The target is a lactococcin 972 family bacteriocin from Micrococcales, possibly a single domain of it, and the binder is a 120-residue nanobody. All structures and outcomes here are computed, and none of the effects on binding has been tested by experiment.

Target sequence: MATAETSWVGGGYWDRGADNKDVWSFYDHATKVHKASTLGREGTKSSGWIQPGKRAISIQLVKLSGNRAYYDFK

Starting design: EVQLVESGGGLVQAGGSLRLSCAASGFTSSIEIMTWYRQAPGKEREWVAAITSDGNTNYADSVKGRFTISRDNSKNTVYLQMNSLKPEDTAVYYCNVLVEIGLFDFRFYWGQGTQVTVSS

This is the structural model for those sequences.
């Protein structure tokens, strides 16, 4: 399944999706420490906590099903 | 040179209205998100409202139903219509834009701020 979506959530910009190759989560936050994660072929992959003003990035190869994208902030 | 210029701030009585503008110039890439933040004295800067390039809007709970964000893409300008203003809306209001400057590379730009003062 190919999906791609952007939205403003949690006070930040979240770009996430999956296609026939990759699952991704990109999260930008201007003021808060934040994180992006995916669930895919390598299991859960995290950007770690990223300082405000920089993009949090998680991208990996898809598995057959159950690919997921996540964001967080503190 | 890139530039964000806010305007429209001022002094208004409670229950009144103001319209803020932020004109963006000098950007070579499209602006993905235009956002308003505010900062009251002694407090942290807080998010108020955001509008995406395709027109999706989002608002902080404290301003929903009272504030409306909009953008004019032909002028690269974002607006904040503030109605039913309360003293707690008193703050410096900042324009913020998110621009894609390369593959996986995004940058935030801030304006200088405009003062909004709501008297009781």
């Amino acid at each position: 399944m190919a999906t791609a979506e952007t939205s403003w959530v949690g006070g930040g910009y979240w770009d996430r999706g999956a296609d026939n190759k990759d699952v991704w989560s990109f999260y930008d936050h201007a003021t808060k420490v934040h994180k992006a994660s995916t669930l895919g072929r390598e299991g859960t992959k995290s950007s770690g906590w990223i300082q405000p003003g920089k993009r949090a990035i998680s991208i990996q190869l898809v598995k057959l099903s159950g690919n997921r994208a996540y964001y967080d902030f503190k | 040179e890139v530039q964000l210029v806010e305007s429209g701030g001022g002094l208004v009585q409670a229950g009144g209205s103001l319209r803020l503008s932020c004109a963006a110039s000098g950007f070579t890439s499209s602006i993905e998100i235009m956002t308003w933040y505010r900062q009251a004295p002694g407090k942290e800067r807080e998010w108020v409202a955001a509008i995406t390039s395709d027109g999706n809007t989002n608002y902080a709970d404290s301003v929903k139903g009272r504030f409306t964000i909009s953008r004019d893409n032909s002028k690269n300008t974002v607006y904040l219509q503030m109605n039913s203003l309360k003293p707690e809306d008193t703050a410096v209001y900042y324009c913020n834009v998110l621009v894609e400057i390369g593959l996986f590379d995004f940058r935030f730009y801030w304006g200088q701020g405009t003062q909004v003062t709501v008297s009781s």

Residues are numbered sequentially along each chain, not by an antibody scheme. In the starting model, the binder's Ile33 and Thr35 (CDR1), Trp47 (framework), and Ala50 and Asn58 (CDR2) gather around the target's Trp8, a strand residue. Asn58 also hydrogen-bonds to its backbone, and Ile33 reaches the target's Tyr13.

From CDR3, Leu98 lies against the target's Tyr13 and Asp28, Phe104 against Phe26, Phe106 against Arg55, and Phe108 against Asp28, His29, Ala30 and Gly53. The binder's framework residues Tyr37 and Trp110 meet the target's loop at Thr31, with Trp110 also touching Ala30. Each round edits the parent, meaning the best design so far, and is compared with it.

What does Phe108Leu do to the binder's hold on the target? Binding is predicted to weaken. In the parent, this CDR3 ring covers the target's Asp28, His29, Ala30 and Gly53, whereas the leucine variant has no reliable modeled pose. Leucine is still hydrophobic, so the loss may reflect a need for a broad, flat face against these mostly loop residues. Phe108 stays.

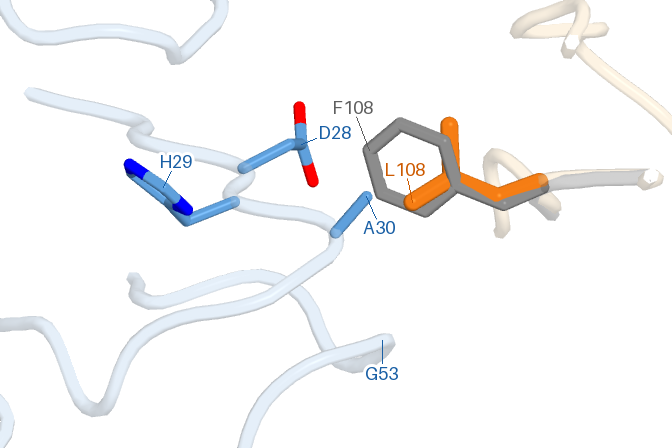
Phe108Leu laid onto the parent's pose by the target's Asp28, His29, Ala30 and Gly53, with the old side chain gray, the new one orange and target residues blue. Throughout, dashed lines are the polar contacts of just the one model drawn; only those that persist from model to model count as bonds in the text.

Would Ser29Phe be worth keeping for the sake of binding? Not especially, as predicted binding barely changes. Neither serine nor phenylalanine at this CDR1 position makes lasting contact with the target, so the added ring seems to have nothing to bury itself against. The parent is unchanged.

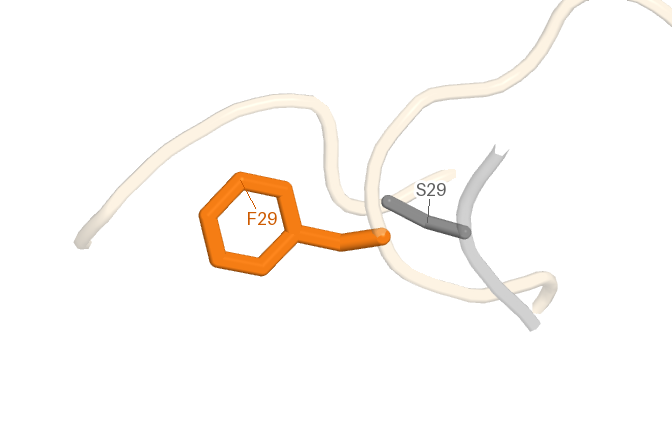
Ser29Phe, with no target residue close enough to be drawn.

Does Leu98Ile make the binder bind any better? No, it is predicted to bind worse. Leu98 in CDR3 rests on the target's Tyr13 and Asp28, and with isoleucine the model cannot place the binder with confidence. The two side chains are the same size, but isoleucine branches nearer the backbone, which suggests that shape matters here. Leucine is retained.

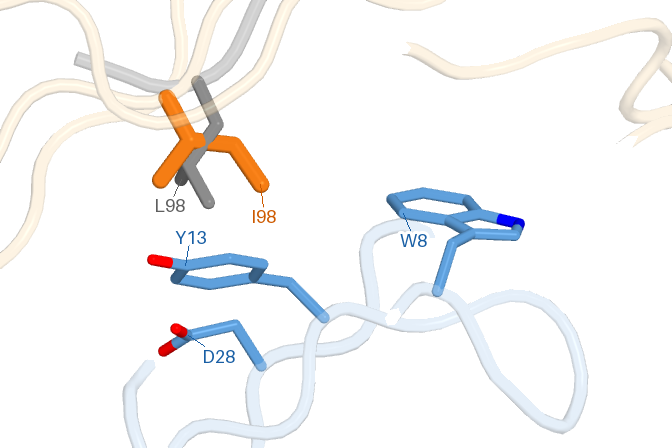
Leu98Ile with the target's Trp8, Tyr13 and Asp28.

Is the variant with Phe104Thr and Phe108Asn worse at binding than the parent? Yes, it is predicted to be worse. One CDR3 ring lies on the target's Phe26 and the other on Asp28, His29, Ala30 and Gly53, and with smaller polar residues in their place no dependable pose emerges. Lost nonpolar surface is a likely cause, though the two edits' shares cannot be separated. Neither is kept.

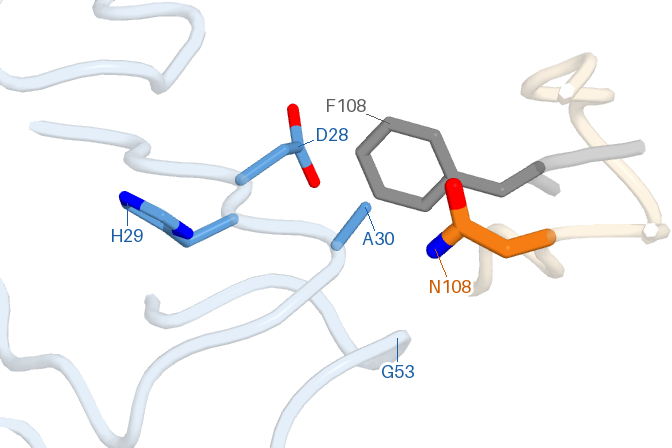
Phe108Asn with the target's Asp28, His29, Ala30 and Gly53.

Should Phe106Glu count as a gain in binding? No, it is expected to lose binding. Phe106 in CDR3 leans on the target's Arg55, and although glutamate could in principle form a salt bridge there, the variant's placement is uncertain. Nonpolar packing against the arginine may be worth more than an opposite charge, and the target's nearby Asp28 could repel an acid. The edit is dropped.

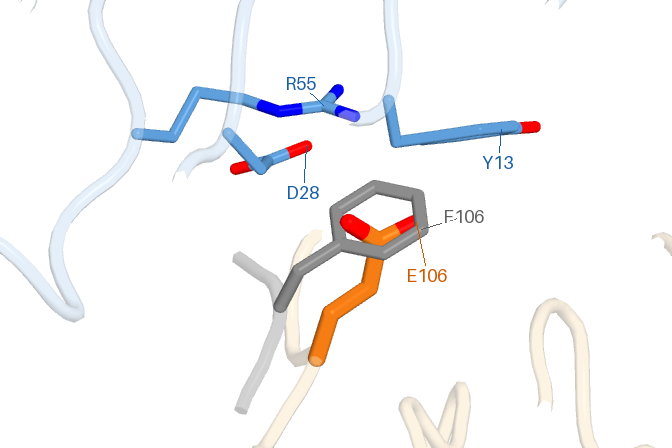
Phe106Glu laid onto the parent's pose, with the target's Tyr13, Asp28 and Arg55.

What consequence does Ile33Val have for binding? Predicted binding becomes much stronger. This CDR1 residue touches the target's Trp8 and Tyr13 both before and after, so the contacts alone do not explain the gain. Valine is one methyl group smaller and may fit against the two rings with less crowding. This variant becomes the parent.

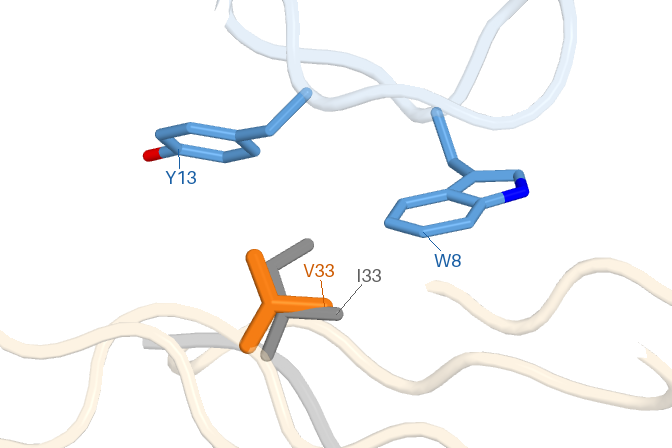
Ile33Val with the target's Trp8 and Tyr13.

If Asp54Asn and Phe108Tyr were adopted together, would they be worth keeping? No, predicted binding declines sharply. Asp54 in CDR2 only grazes the target's Thr6, while Phe108 covers Asp28, His29, Ala30 and Gly53, and the variant yields no trustworthy pose. Tyrosine's hydroxyl might be hard to accommodate against that loop, but this round cannot assign the loss to either edit. Both are discarded.

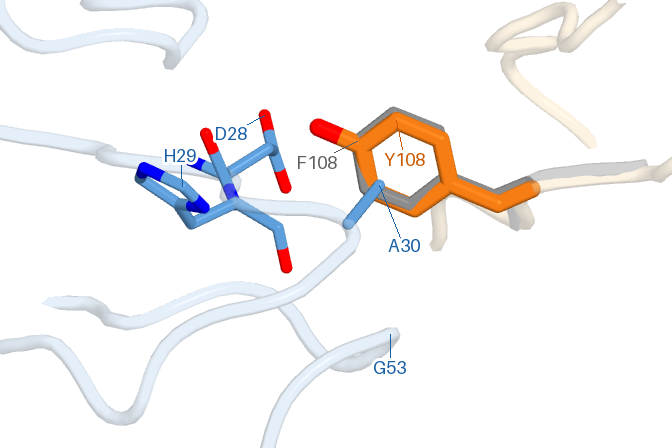
Phe108Tyr with the target's Asp28, His29, Ala30 and Gly53.

Does Glu32Tyr help the binder bind? No, modeled binding goes down. In the current parent, Glu32 in CDR1 lies against the target's Tyr13, and the new tyrosine does too. Elsewhere, the binder's Trp47 loses its contact with the target's Gly11, so the bulkier ring may nudge the binder out of position. Glu32 remains.

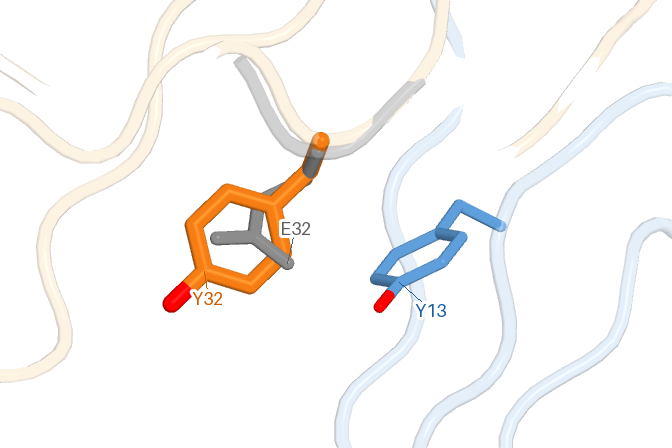
Glu32Tyr with the target's Tyr13.

Does the variant carrying Ala50Ile and Asn58Ser bind less well than the parent? Yes, far less well by prediction. Both CDR2 residues sit against the target's Trp8 in the parent, and the variant settles into no convincing pose. Isoleucine could crowd the tryptophan, serine could leave it less covered, or both. The pair is set aside.

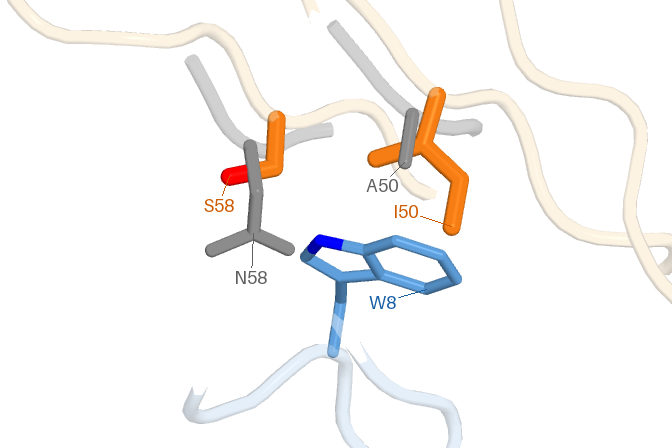
Ala50Ile and Asn58Ser with the target's Trp8.

Can Asn58Lys be considered a gain in binding? No, it is predicted to lose binding. Lysine touches the target's Trp8 just as asparagine does, so the contacts offer no clear reason. A flexible, charged side chain may pay a price beside the ring without finding a new partner. The parent stands.

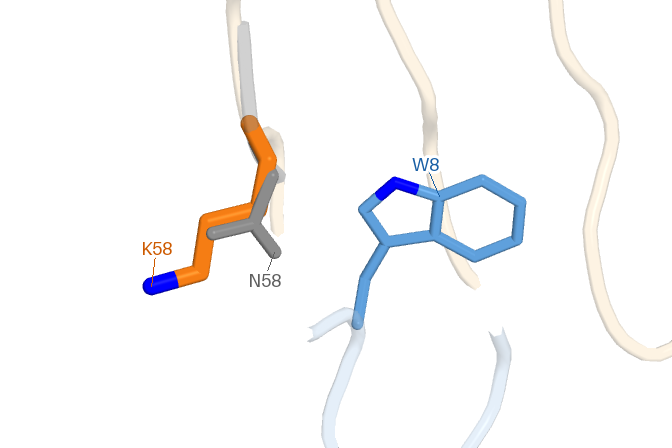
Asn58Lys with the target's Trp8.

How does Leu98Ser affect binding? Binding is predicted to become much weaker. Leucine fills the space against the target's Tyr13 and Asp28, while the serine variant cannot be positioned reliably. A small polar side chain probably leaves a gap beside the tyrosine ring. Leu98 stays.

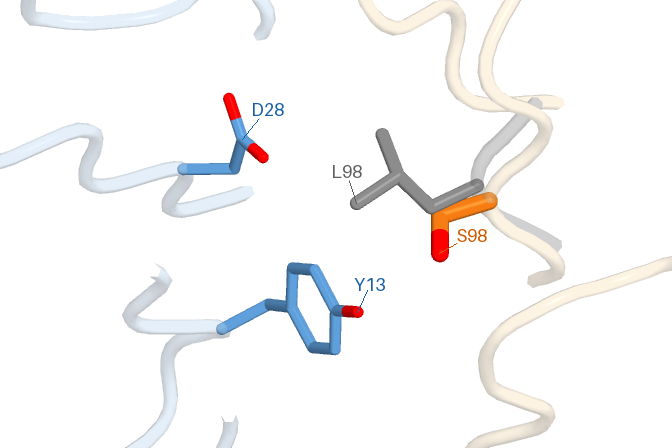
Leu98Ser with the target's Tyr13 and Asp28.

Would Leu98Asn be worth adopting? No, computed binding falls steeply. Again a well-defined pose, with leucine on the target's Tyr13 and Asp28, gives way to an uncertain one. Asparagine branches like leucine but is polar, so together with the isoleucine result this suggests that the site needs both leucine's shape and its hydrophobicity. The edit is not kept.

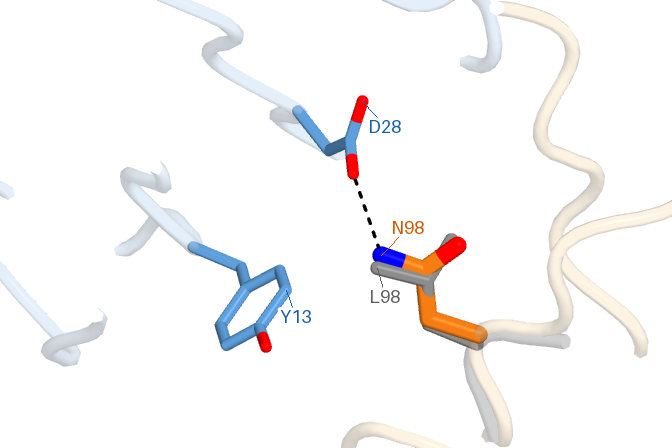
Leu98Asn with the target's Tyr13 and Asp28.

Does Phe104Val improve binding? No, the variant is expected to bind worse. Valine at this CDR3 position still reaches the target's Phe26, but it offers less surface and no ring-to-ring contact, which plausibly accounts for the decline. Phe104 is retained.

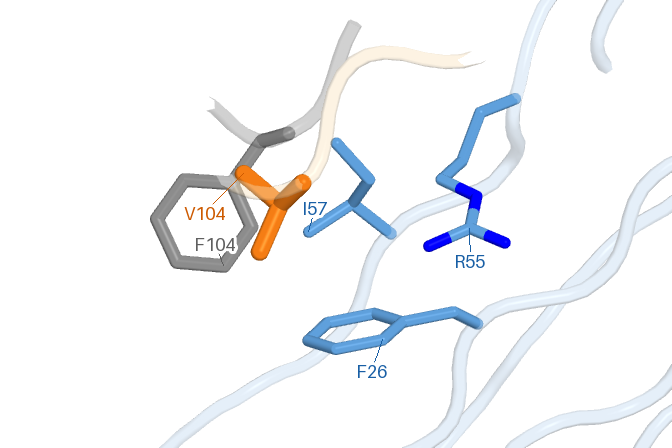
Phe104Val with the target's Phe26, Arg55 and Ile57.

Is the Asn58Tyr variant worse at binding than the parent? No, it is predicted to be better. Asparagine touches only the target's Trp8, whereas tyrosine lies on both Ser7 and Trp8. A rigid, flat ring probably covers this strand more effectively than asparagine or lysine can. The edit is carried forward alongside Ile33Val.

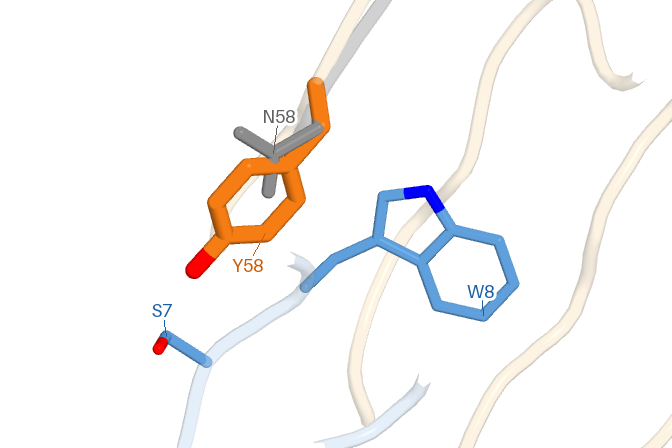
Asn58Tyr with the target's Ser7 and Trp8.

Should Thr52Leu be counted as a gain in binding? Yes, it gains binding in the model. Threonine at this CDR2 position has no consistent contact with the target, but leucine reaches Thr6, Ser7 and Tyr13. The longer nonpolar side chain appears to fill unused space at the edge of the interface. Leu52 joins the parent.

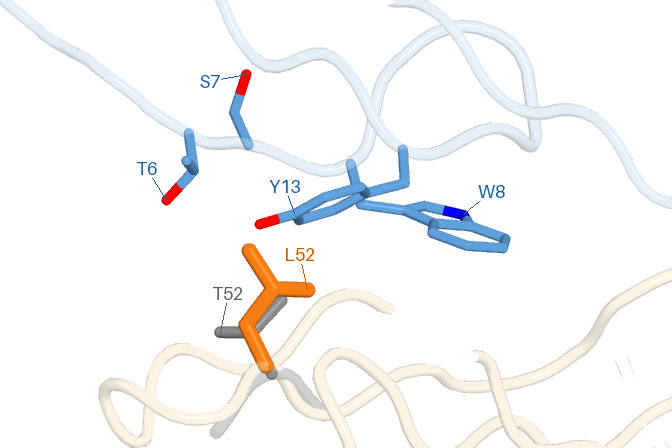
Thr52Leu with the target's Thr6, Ser7, Trp8 and Tyr13.

What does Asp54Asn do on its own? Predicted binding is essentially unchanged. Both side chains merely brush the target's Thr6, and a new contact between the binder's Phe104 and the target's Ile57 brings no evident benefit. This points to Phe108Tyr as the likelier cause of the earlier paired loss, although the parent has changed since then. Asp54 stays.

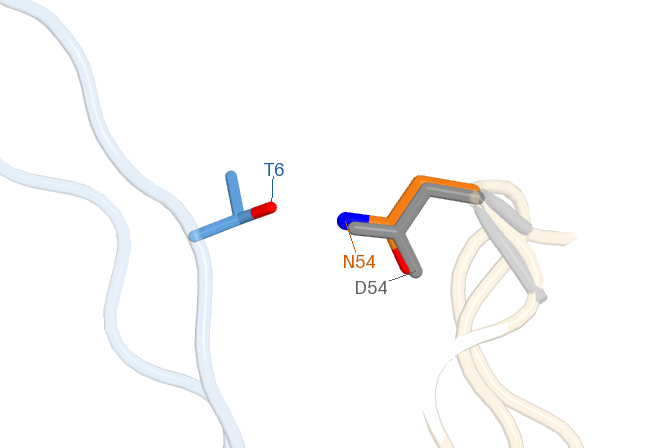
Asp54Asn with the target's Thr6.

Would Glu100Lys and Phe106Ile, taken together, be worth keeping? Yes, predicted binding improves. Both are in CDR3, where position 100 makes no sustained contact with the target as either residue. Phe106 touches only the target's Arg55, while Ile106 lies against Asp28, Lys54 and Arg55. The backbone of the binder's Leu103 also gains a hydrogen bond to Arg55, and Phe104 reaches the target's Ile57.

The compact isoleucine may let CDR3 settle closer, but the charge reversal could also influence the loop, so neither edit can take the credit alone. Both enter the parent.

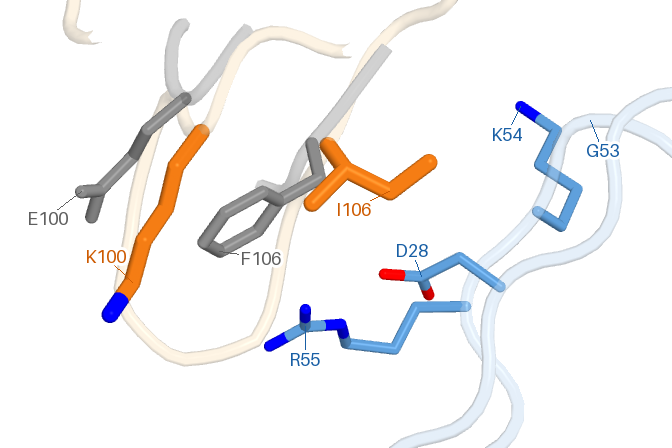
Phe106Ile and Glu100Lys with the target's Asp28, Gly53, Lys54 and Arg55.

Do Tyr58Ala and Leu98Val together make the binder bind better? No, it is predicted to bind worse. Ala58 keeps the target's Trp8 but loses Ser7, and Val98 loses Tyr13 and only skims Asp28. The binder's Trp110 also comes away from the target's Thr31. Both smaller side chains give up packing, so either or both may be responsible. Neither is kept.

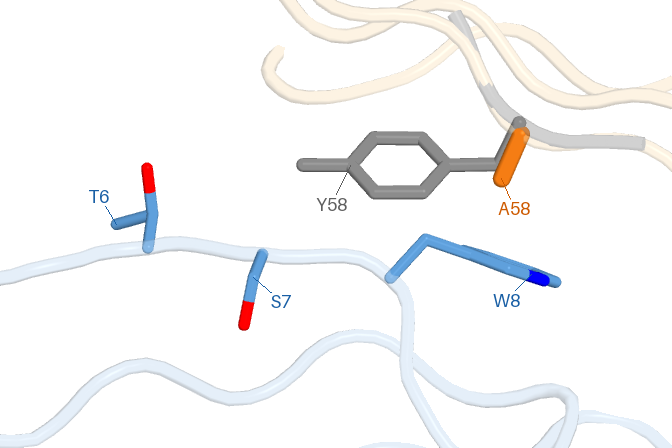
Tyr58Ala with the target's Thr6, Ser7 and Trp8.

The best design overall carries Ile33Val, Thr52Leu, Asn58Tyr, Glu100Lys and Phe106Ile. It is predicted to bind far better than the starting design, and its interface is modeled with confidence.

Final design: EVQLVESGGGLVQAGGSLRLSCAASGFTSSIEVMTWYRQAPGKEREWVAAILSDGNTYYADSVKGRFTISRDNSKNTVYLQMNSLKPEDTAVYYCNVLVKIGLFDIRFYWGQGTQVTVSS

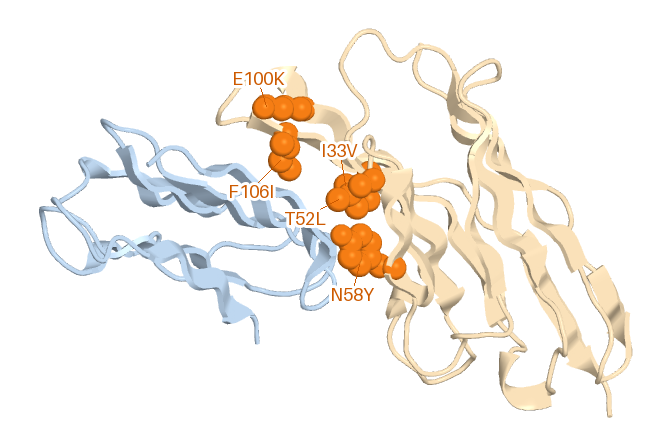
The whole final complex, with the target pale blue, the binder pale orange and the side chains that differ from the start as orange spheres.

What does this target want from a binder? The predictions favor closely fitted, mostly nonpolar packing around its Trp8 and Tyr13. On the binder, that means valine at 33, leucine at 52 and 98, and an aromatic tyrosine at 58. Thr35, Trp47 and Ala50 complete the surroundings of Trp8, and Glu32 hydrogen-bonds to Tyr13 in the final model.

Across the rest of the site, the models favor phenylalanine at 104 for the target's Phe26 and Ile57, and at 108 for its Asp28, His29, Ala30 and Gly53. Position 106 appears to suit a hydrophobic side chain against Arg55, with isoleucine favored in the company of Lys100. The framework's Tyr37 and Trp110 stay against the target's loop at Thr31, though neither is tested by an edit.

The predictions argue against polar or differently branched residues at 98, smaller side chains at 104 or 108, glutamate at 106, lysine at 58 and tyrosine at 32. Isoleucine at 50 and tyrosine at 108 are suspect, but are seen only in paired edits. The edits at 29 and 54, which have little or no contact with the target, make little predicted difference on their own.